# Mutational analysis of a minibinder against RidA

The target is the enamine deaminase RidA from Actinomycetes.

Target sequence: MSITKAGRVTAPGAPGIHLASAHGGLASACLTAPDKSLDVEGQSRQILETIDDLLAEVGGDPRQIVMAQVWLLSIDDAEDFARAWNDWLGDRPVPALSVVQASAASRSSQVEIRAYAATLR

Starting binder sequence: GEVSEEEIQKYLEKMENAEVLELKARGFYLLVRREGGKVYAYVLDEEIGQPFAMEFSSEEAYEKFFRKNRDWMAKIIRRFLEYLRREQ

Predicted structure:
């Protein structure tokens, strides 16, 4: 059984990665916001919308989120993140969630999110 | 002169359709390249920070991303045009 991958990133001076992968009933997608000029709520919304597409691309079901890990540059922004999260989640089953303060590798990132989803099979 | 919406739309159409689009200005670089059914997008704006880079597995994947982020794409083009005018 091979690993399904999507969202390849290759850039000078950075490790080559895929933003999403899936194996054995579990899919994962992780990124920082493409538009680094947004505030925390905006960066969060952009990430979450992109996670939907990346999870689907690797066979994950974006309505079946198992858990998510969220890294905020400042924990004081947790409520701004929460607005984006709750709006995005909508009527989906509520997953396990961890929100912590940490610095991402990308200098202008205020938010990084990894989500895990069950695969469609 | 001032950056017009018409000028921005011209570049947005190129981002959607051109085989290769490469835009350069001081502190700014954009590349959108279509190859082998895939689309590679790279944007560096030194005033904003680290670049955005992503390979889309298909034109459909890129079109979906572009549509969801059209306002951001327009903002990128506006900043490019503003940077060009500074170089004069």
């Amino acid at each position: 059984m091979s690993i399904t991958k999507a969202g390849r990133v290759t850039a000078p001076g950075a490790p080559g990665i895929h933003l999403a992968s899936a194996h054995g009933g579990l899919a994962s997608a992780c990124l920082t916001a493409p538009d680094k000029s947004l505030d925390v709520e905006g960066q969060s919304r952009q990430i979450l919308e992109t996670i939907d597409d990346l999870l689907a691309e690797v066979g994950g079901d974006p309505r079946q989120i198992v858990m998510a890990q969220v890294w905020l540059l400042s924990i004081d922004d947790a409520e701004d993140f929460a607005r984006a999260w709750n709006d995005w989640l909508g009527d989906r089953p509520v997953p396990a969630l961890s929100v912590v303060q940490a610095s991402a590798a990308s200098r202008s990132s205020q938010v990084e999110i990894r989500a895990y989803a069950a695969t469609l099979r | 002169g001032e950056v017009s919406e018409e000028e921005i739309q011209k570049y947005l159409e190129k981002m959607e359709n051109a085989e290769v689009l490469e835009l350069k200005a001081r502190g700014f670089y954009l590349l959108v390249r279509r190859e082998g059914g895939k689309v590679y997008a790279y944007v560096l704006d030194e005033e904003i920070g680290q670049p955005f880079a992503m390979e889309f597995s298909s034109e459909e994947a890129y079109e979906k991303f572009f549509r969801k982020n059209r306002d951001w794409m327009a903002k990128i083009i506006r900043r490019f045009l503003e940077y060009l005018r500074r170089e004069q």

All structures and binding effects described here are computed rather than measured, and they may be mistaken.

## Step 1: M54→F/K68→Y/W72→F

In the starting design, the first template, binder M54 rests against target L19, binder K68 forms a salt bridge with target D53, and binder W72 lies against target P34 and D35. The triple variant shows greatly reduced predicted binding. It cannot be placed reliably on the target. Tyrosine gives up the charge that pairs with the aspartate, but any of the mutations could be responsible.

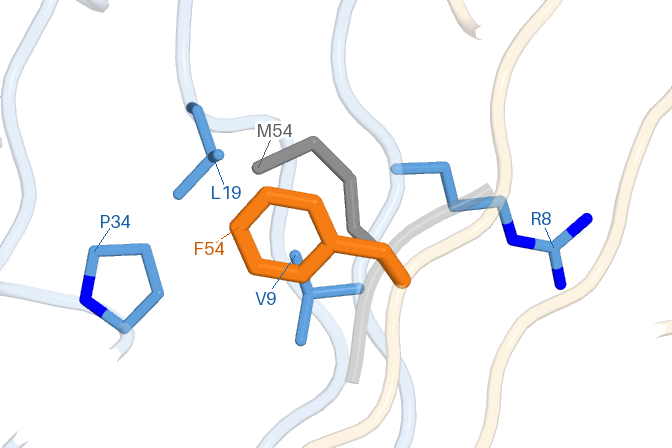
M54→F beside target R8, V9, L19 and P34, with the old side chain gray, the new one orange and target residues blue. In every panel, a dashed line is a polar contact in that particular model; the description keeps to bonds found in a majority of the models.

## Step 2: E55→K/F65→I/K68→R

Binder E55 lies against target R8, their backbones hydrogen-bonded. On the binder's second helix, F65 covers target P34 and K68 pairs with target D53. These mutations yield a binder predicted to grip far less firmly than the template. No dependable complex emerges. Placing lysine beside an arginine and removing an aromatic ring are both plausible costs.

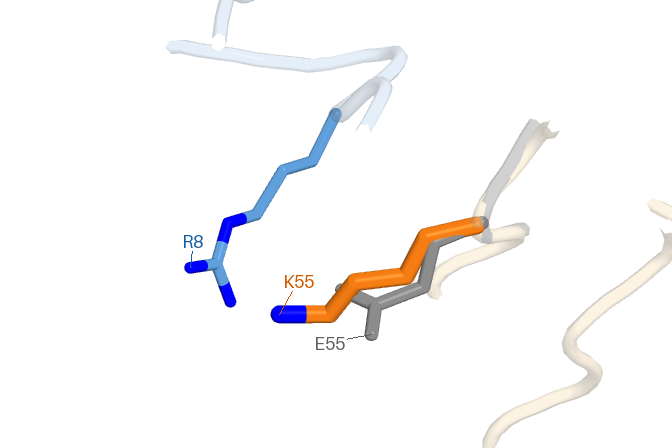
E55→K near target R8, with the variant laid onto the earlier design's pose.

## Step 3: Q50→L/A53→H

On the binder's fourth strand, Q50 hydrogen-bonds to the backbone of target A105 and touches target S106, while A53 grazes target V9, T10 and A11. Q50→L/A53→H sharply weakens predicted binding. The binding mode becomes uncertain, perhaps because leucine's side chain cannot hydrogen-bond or because histidine needs more room than alanine.

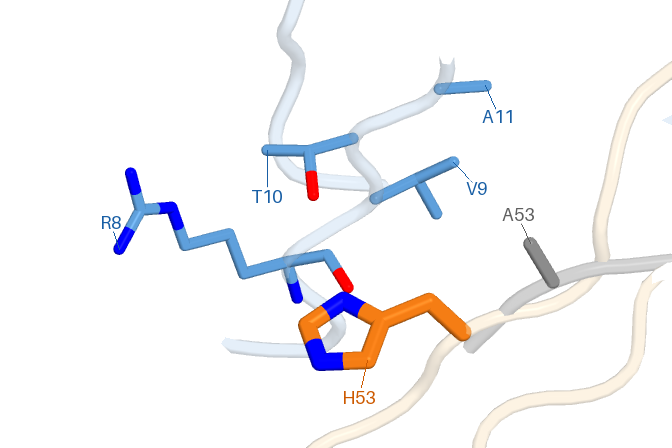
A53→H beside target R8, V9, T10 and A11.

## Step 4: F65→Q

This mutation alters only binder F65, which lies against target P34. The variant shows much poorer computed binding. No reliable pose is found. Aromatic rings stack well on proline, and a flexible, polar glutamine probably cannot replace that surface.

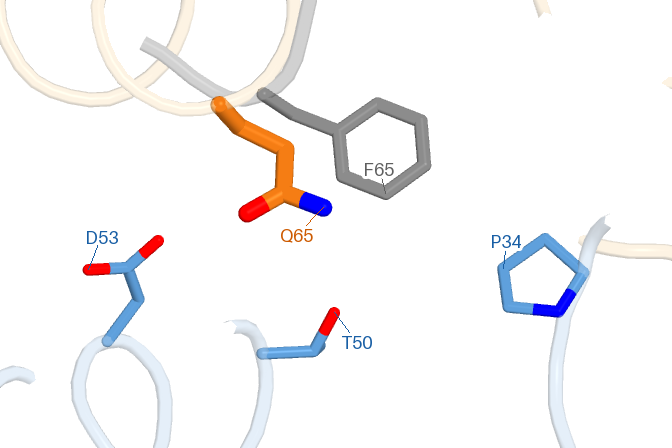
F65→Q with target P34, T50 and D53.

## Step 5: W72→F

Binder W72, on the second helix, contacts target P34 and D35. W72→F yields a binder expected to grip the target more firmly, and it becomes the template. Phenylalanine touches the same residues, so the contacts do not explain the gain, though the smaller ring may fit more easily. The loss in step 1 therefore probably involves the mutations at binder position 54 or 68.

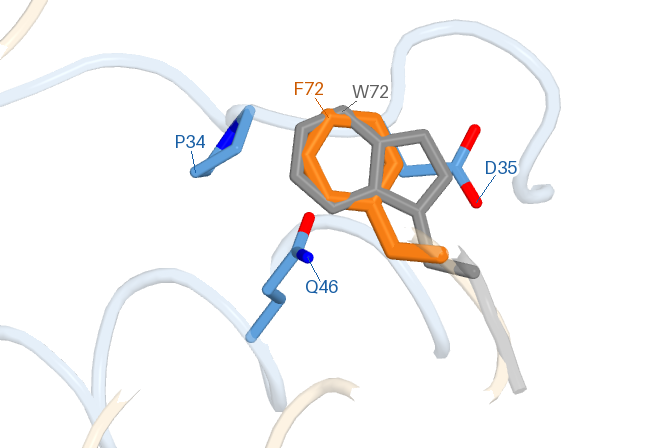
W72→F with target P34, D35 and Q46.

## Step 6: F65→L

Binder F65, the partner of target P34, now becomes leucine. F65→L greatly weakens modelled binding. The variant has no well-defined placement. Because leucine is also nonpolar, the position seems to need the size or flat shape of phenylalanine as well as its hydrophobicity.

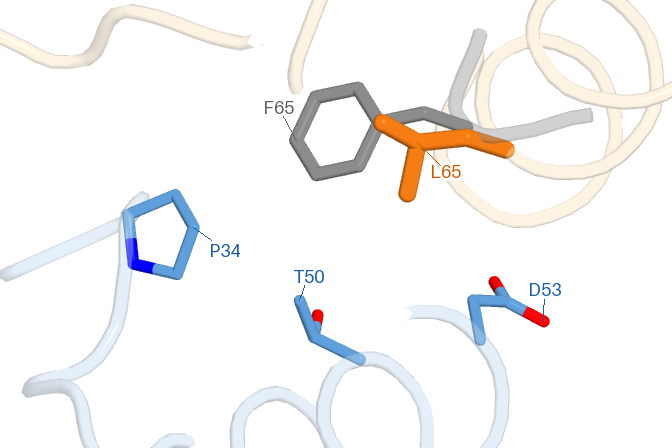
F65→L with target P34, T50 and D53.

## Step 7: M54→H/F72→R

Binder M54 contacts target L19, and binder F72 covers target P34 and D35. The M54→H/F72→R variant shows severely reduced predicted binding. Its position on the target is unresolved. Both mutations bring polar groups against nonpolar surface, and either could account for the loss.

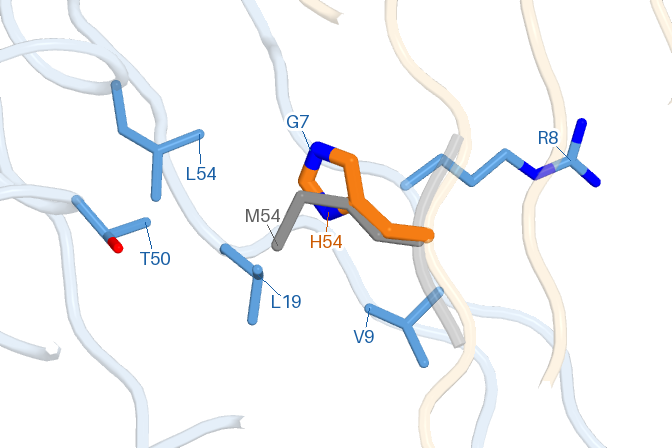
M54→H near target G7, V9, L19 and L54, with the variant laid onto the earlier design's pose.

## Step 8: Q50→N/F65→Y

In this template, binder Q50 touches target S106, and binder F65 still meets target P34. Q50→N/F65→Y yields a binder computed to hold the target far less firmly. No trustworthy complex results. Given the sensitivity of binder position 65, tyrosine's added hydroxyl is a suspect, although the shorter amide at position 50 may contribute.

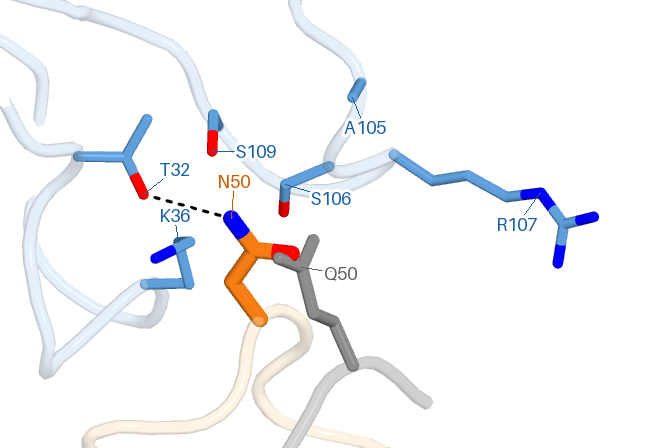
Q50→N with target K36, A105, S106 and R107.

## Step 9: I48→V/A53→K

Binder I48, in a loop, leans on target K36, and binder A53 lightly contacts target V9, T10 and A11. I48→V/A53→K strongly weakens predicted binding. The pose is again uncertain. As in step 3, a large residue replaces the alanine, which suggests crowding, but neither step isolates that mutation.

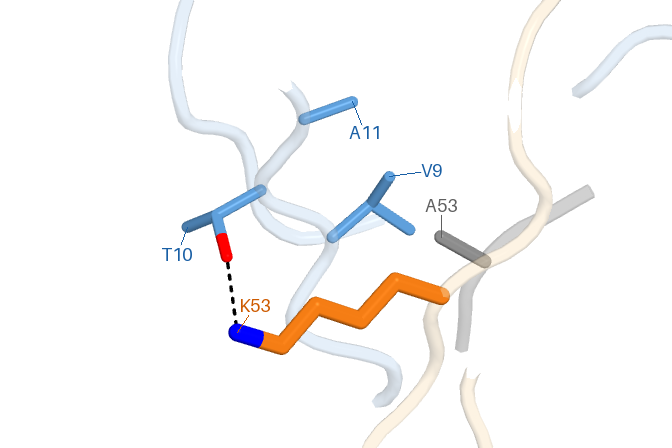
A53→K beside target V9, T10 and A11.

## Step 10: G49→D/P51→E/R70→L

Binder G49 and P51, on the fourth strand, and R70, on the second helix, make no persistent target contact. The triple variant shows improved predicted binding and becomes the template.

Binder D49 hydrogen-bonds through its backbone to target S108, binder E51 brushes target A11 and K36, and binder L70 stays out of contact. Their neighbours also shift. Binder I48 releases target K36, while binder Q50 leaves target S106 to lie against K36 and hydrogen-bond to the target backbone at P34 and K36. Replacing glycine and proline may reshape the strand, and the new acids may suit nearby target K36 and R107, but no single mutation can be credited.

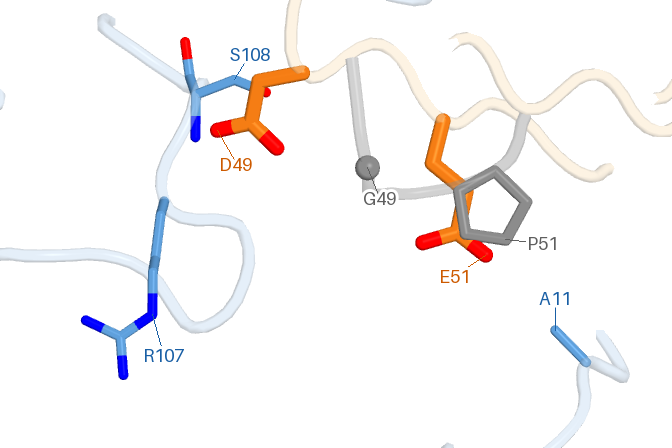
G49→D/P51→E with target A11, R107 and S108.

## Step 11: Q50→N/A74→L

Binder Q50 now bonds to the backbone of target P34 and K36, while binder A74 has no lasting target contact. Q50→N/A74→L yields a binder predicted to grip more firmly, and both mutations are carried forward. Asparagine keeps the glutamine's interactions and leucine adds none, so the contacts leave the gain unexplained. A shorter amide may be easier to hold in place, or leucine may stabilize the binder. Unlike in step 8, the asparagine here accompanies binder F65 and the altered strand.

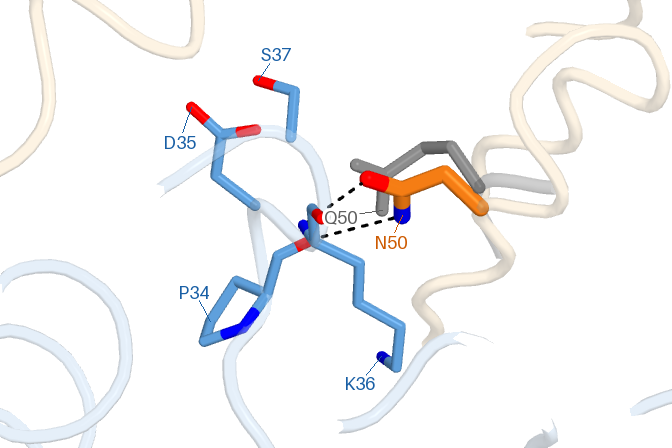
Q50→N with target P34, D35, K36 and S37.

## Step 12: K68→R

Binder K68 forms a salt bridge with target D53. K68→R has essentially no effect on predicted binding, and the template keeps lysine. Arginine preserves the bridge and also reaches target E49, hydrogen-bonding to its backbone. The shared positive charge seems to matter more than the extra reach, which shifts suspicion in step 2 toward the other mutations.

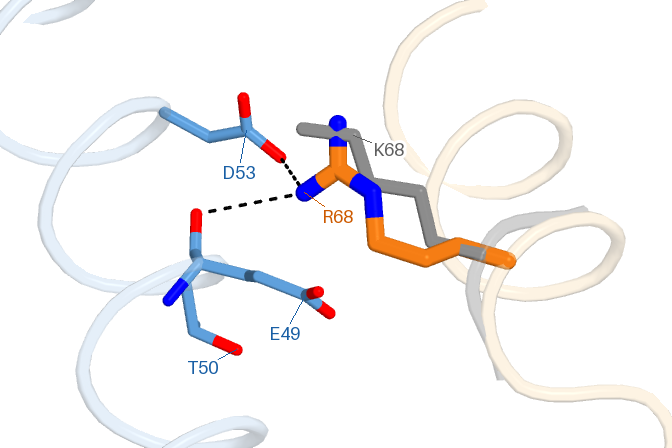
K68→R with target E49, T50 and D53.

## Step 13: E63→K

Binder E63 sits on the second helix without regularly touching the target. The E63→K variant shows about the same computed binding and is not adopted. Lysine makes no steady contact either, which probably explains why reversing the charge matters so little.

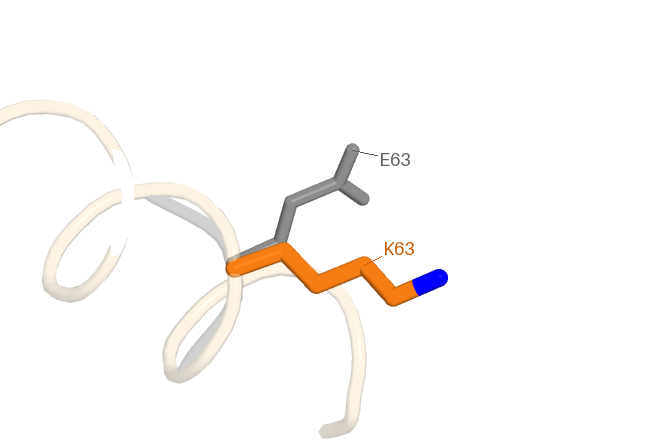
E63→K, with no target residue close enough to be drawn.

## Step 14: E55→D/K68→N

Binder E55 pairs with the backbone of target R8, and binder K68 with the charge of target D53. E55→D/K68→N yields a binder expected to grip far less firmly than the template. Binder D55 keeps its contacts and binder K75 settles against target D35, but binder N68 only skims target E49 and D53. The lost salt bridge is the likeliest cause, although the shorter acid may contribute.

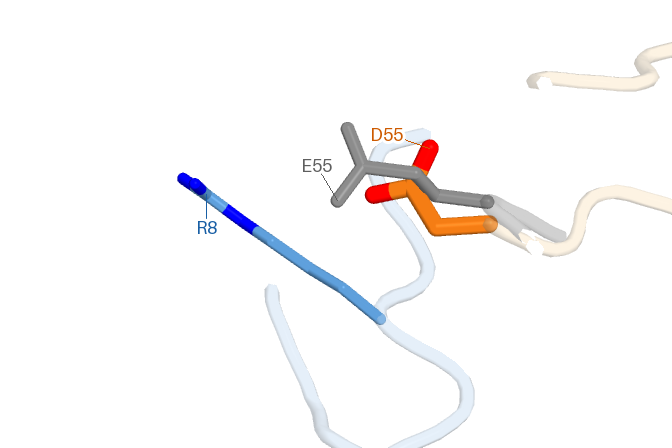
E55→D beside target R8.

## Step 15: F52→L

Binder F52, on the fourth strand, rests against target P34. F52→L substantially weakens predicted binding. Leucine still reaches the proline and binder K68 presses against target D53, but binder M54 loses a contact it makes with target G7 in the template. The aromatic ring may both cover the proline better and help to seat the strand.

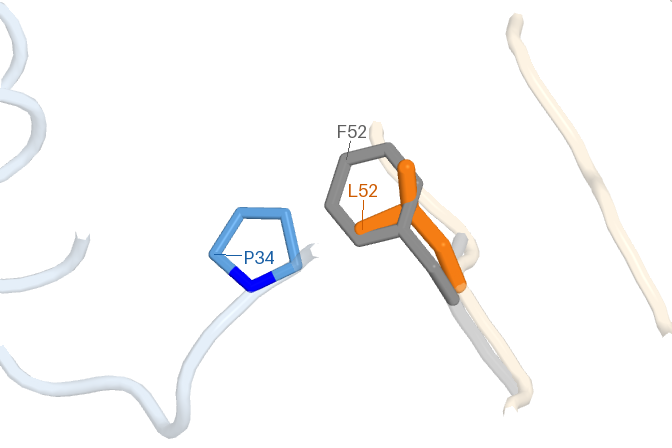
F52→L beside target P34.

## Step 16: E55→F/F72→S

Binder E55 adjoins target R8, and binder F72 covers target P34 and D35. The E55→F/F72→S variant shows much lower modelled binding. Binder F55 retains the backbone bond and contact with the arginine but has no complementary charge. Binder S72 hydrogen-bonds to target D35 and Q46 yet leaves P34, and binder Y42 loses target P12. The new polar bonds apparently cannot repay the lost ring, the lost charge or both.

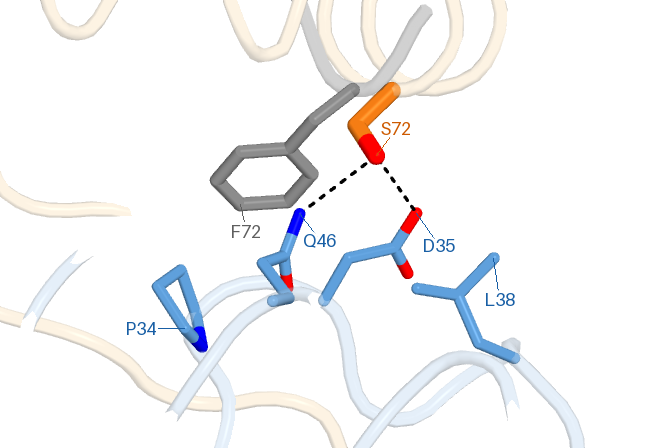
F72→S with target P34, D35, L38 and Q46.

## Step 17: F52→L/K64→H

Binder F52 contacts target P34, and binder K64 forms its own salt bridge with target D53. F52→L/K64→H yields a binder predicted to hold on far less firmly. Histidine replaces the bridge with a hydrogen bond, and leucine stays on the proline, while binder Y42 and M54 lose target P12 and G7, respectively. Since F52→L alone causes a large predicted loss, the histidine's effect is unclear.

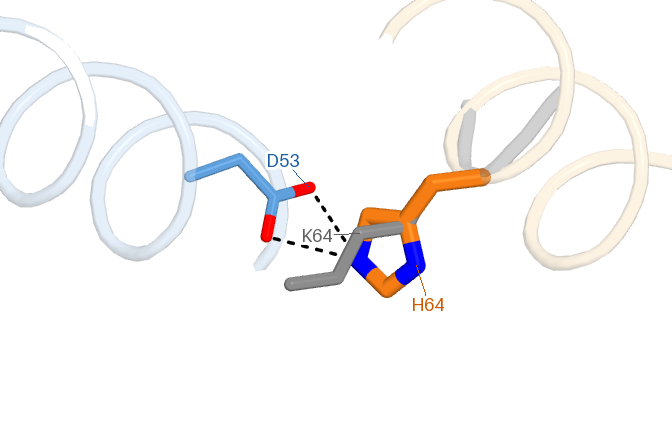
K64→H beside target D53.

## Step 18: A61→N

Binder A61, on the second helix, has no stable target partner. A61→N leaves predicted binding about the same, so the template keeps alanine. Asparagine just reaches target E57, probably too lightly to matter.

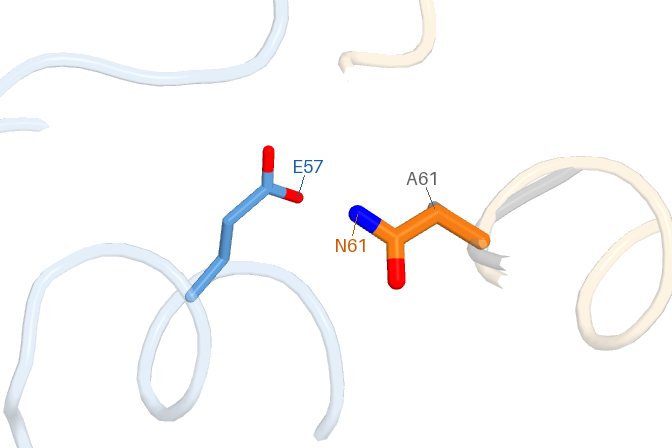
A61→N beside target E57.

## Step 19: N50→G/M54→L/Y62→F

Binder N50 bonds to the backbone of target P34 and K36, binder M54 contacts target G7 and L19, and binder Y62 has no consistent target contact. The triple variant shows greatly reduced predicted binding. No credible pose remains. Glycine removes the amide side chain, and branched leucine may fit less well than methionine, but the effects cannot be separated.

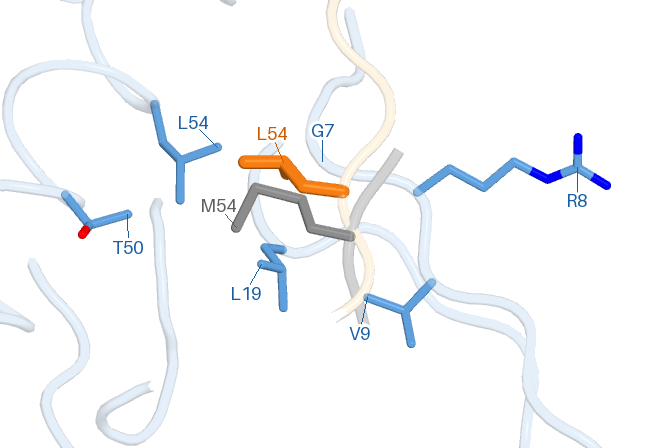
M54→L with target G7, V9, L19 and L54.

## The final design and what the target favors

The best design is the template from step 11, carrying G49→D/Q50→N/P51→E/R70→L/W72→F/A74→L. It is predicted to bind far better than the starting design, with a confidently modelled interface.

Final binder sequence: GEVSEEEIQKYLEKMENAEVLELKARGFYLLVRREGGKVYAYVLDEEIDNEFAMEFSSEEAYEKFFRKNLDFMLKIIRRFLEYLRREQ

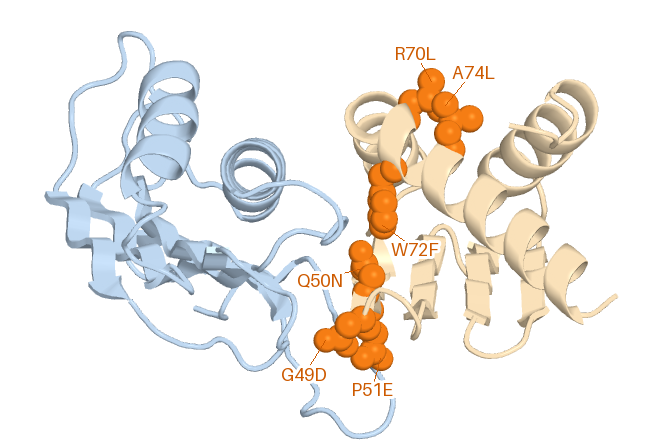
The final complex, with the target pale blue, the binder pale orange and the side chains that differ from the start as orange spheres.

The predictions favor a binder that surrounds target P34 with phenylalanines at positions 52, 65 and 72. Leucine at 52 or 65 and glutamine at 65 each carry a large predicted cost, and phenylalanine is preferred to tryptophan at 72.

Around this cluster, the models favor positive charge facing the target's acids. Binder K64 and K68 pair with target D53, and arginine serves about equally at 68. Binder K75 pairs with target D35, though it is never varied.

Along the binder's fourth strand, the favored design uses D49 to meet target S108, an amide at 50 for the backbone of target P34 and K36, methionine at 54 against target G7 and L19, and glutamate at 55 beside target R8. These preferences, like that for a small residue at 53, are less certain because they rest on combined mutations.

Binder positions 61 and 63 tolerate the substitutions tried, with no predicted gain. The predictions argue chiefly against giving up the rings around target P34 and, more tentatively, against removing the charge at binder position 68 or adding bulk at 53.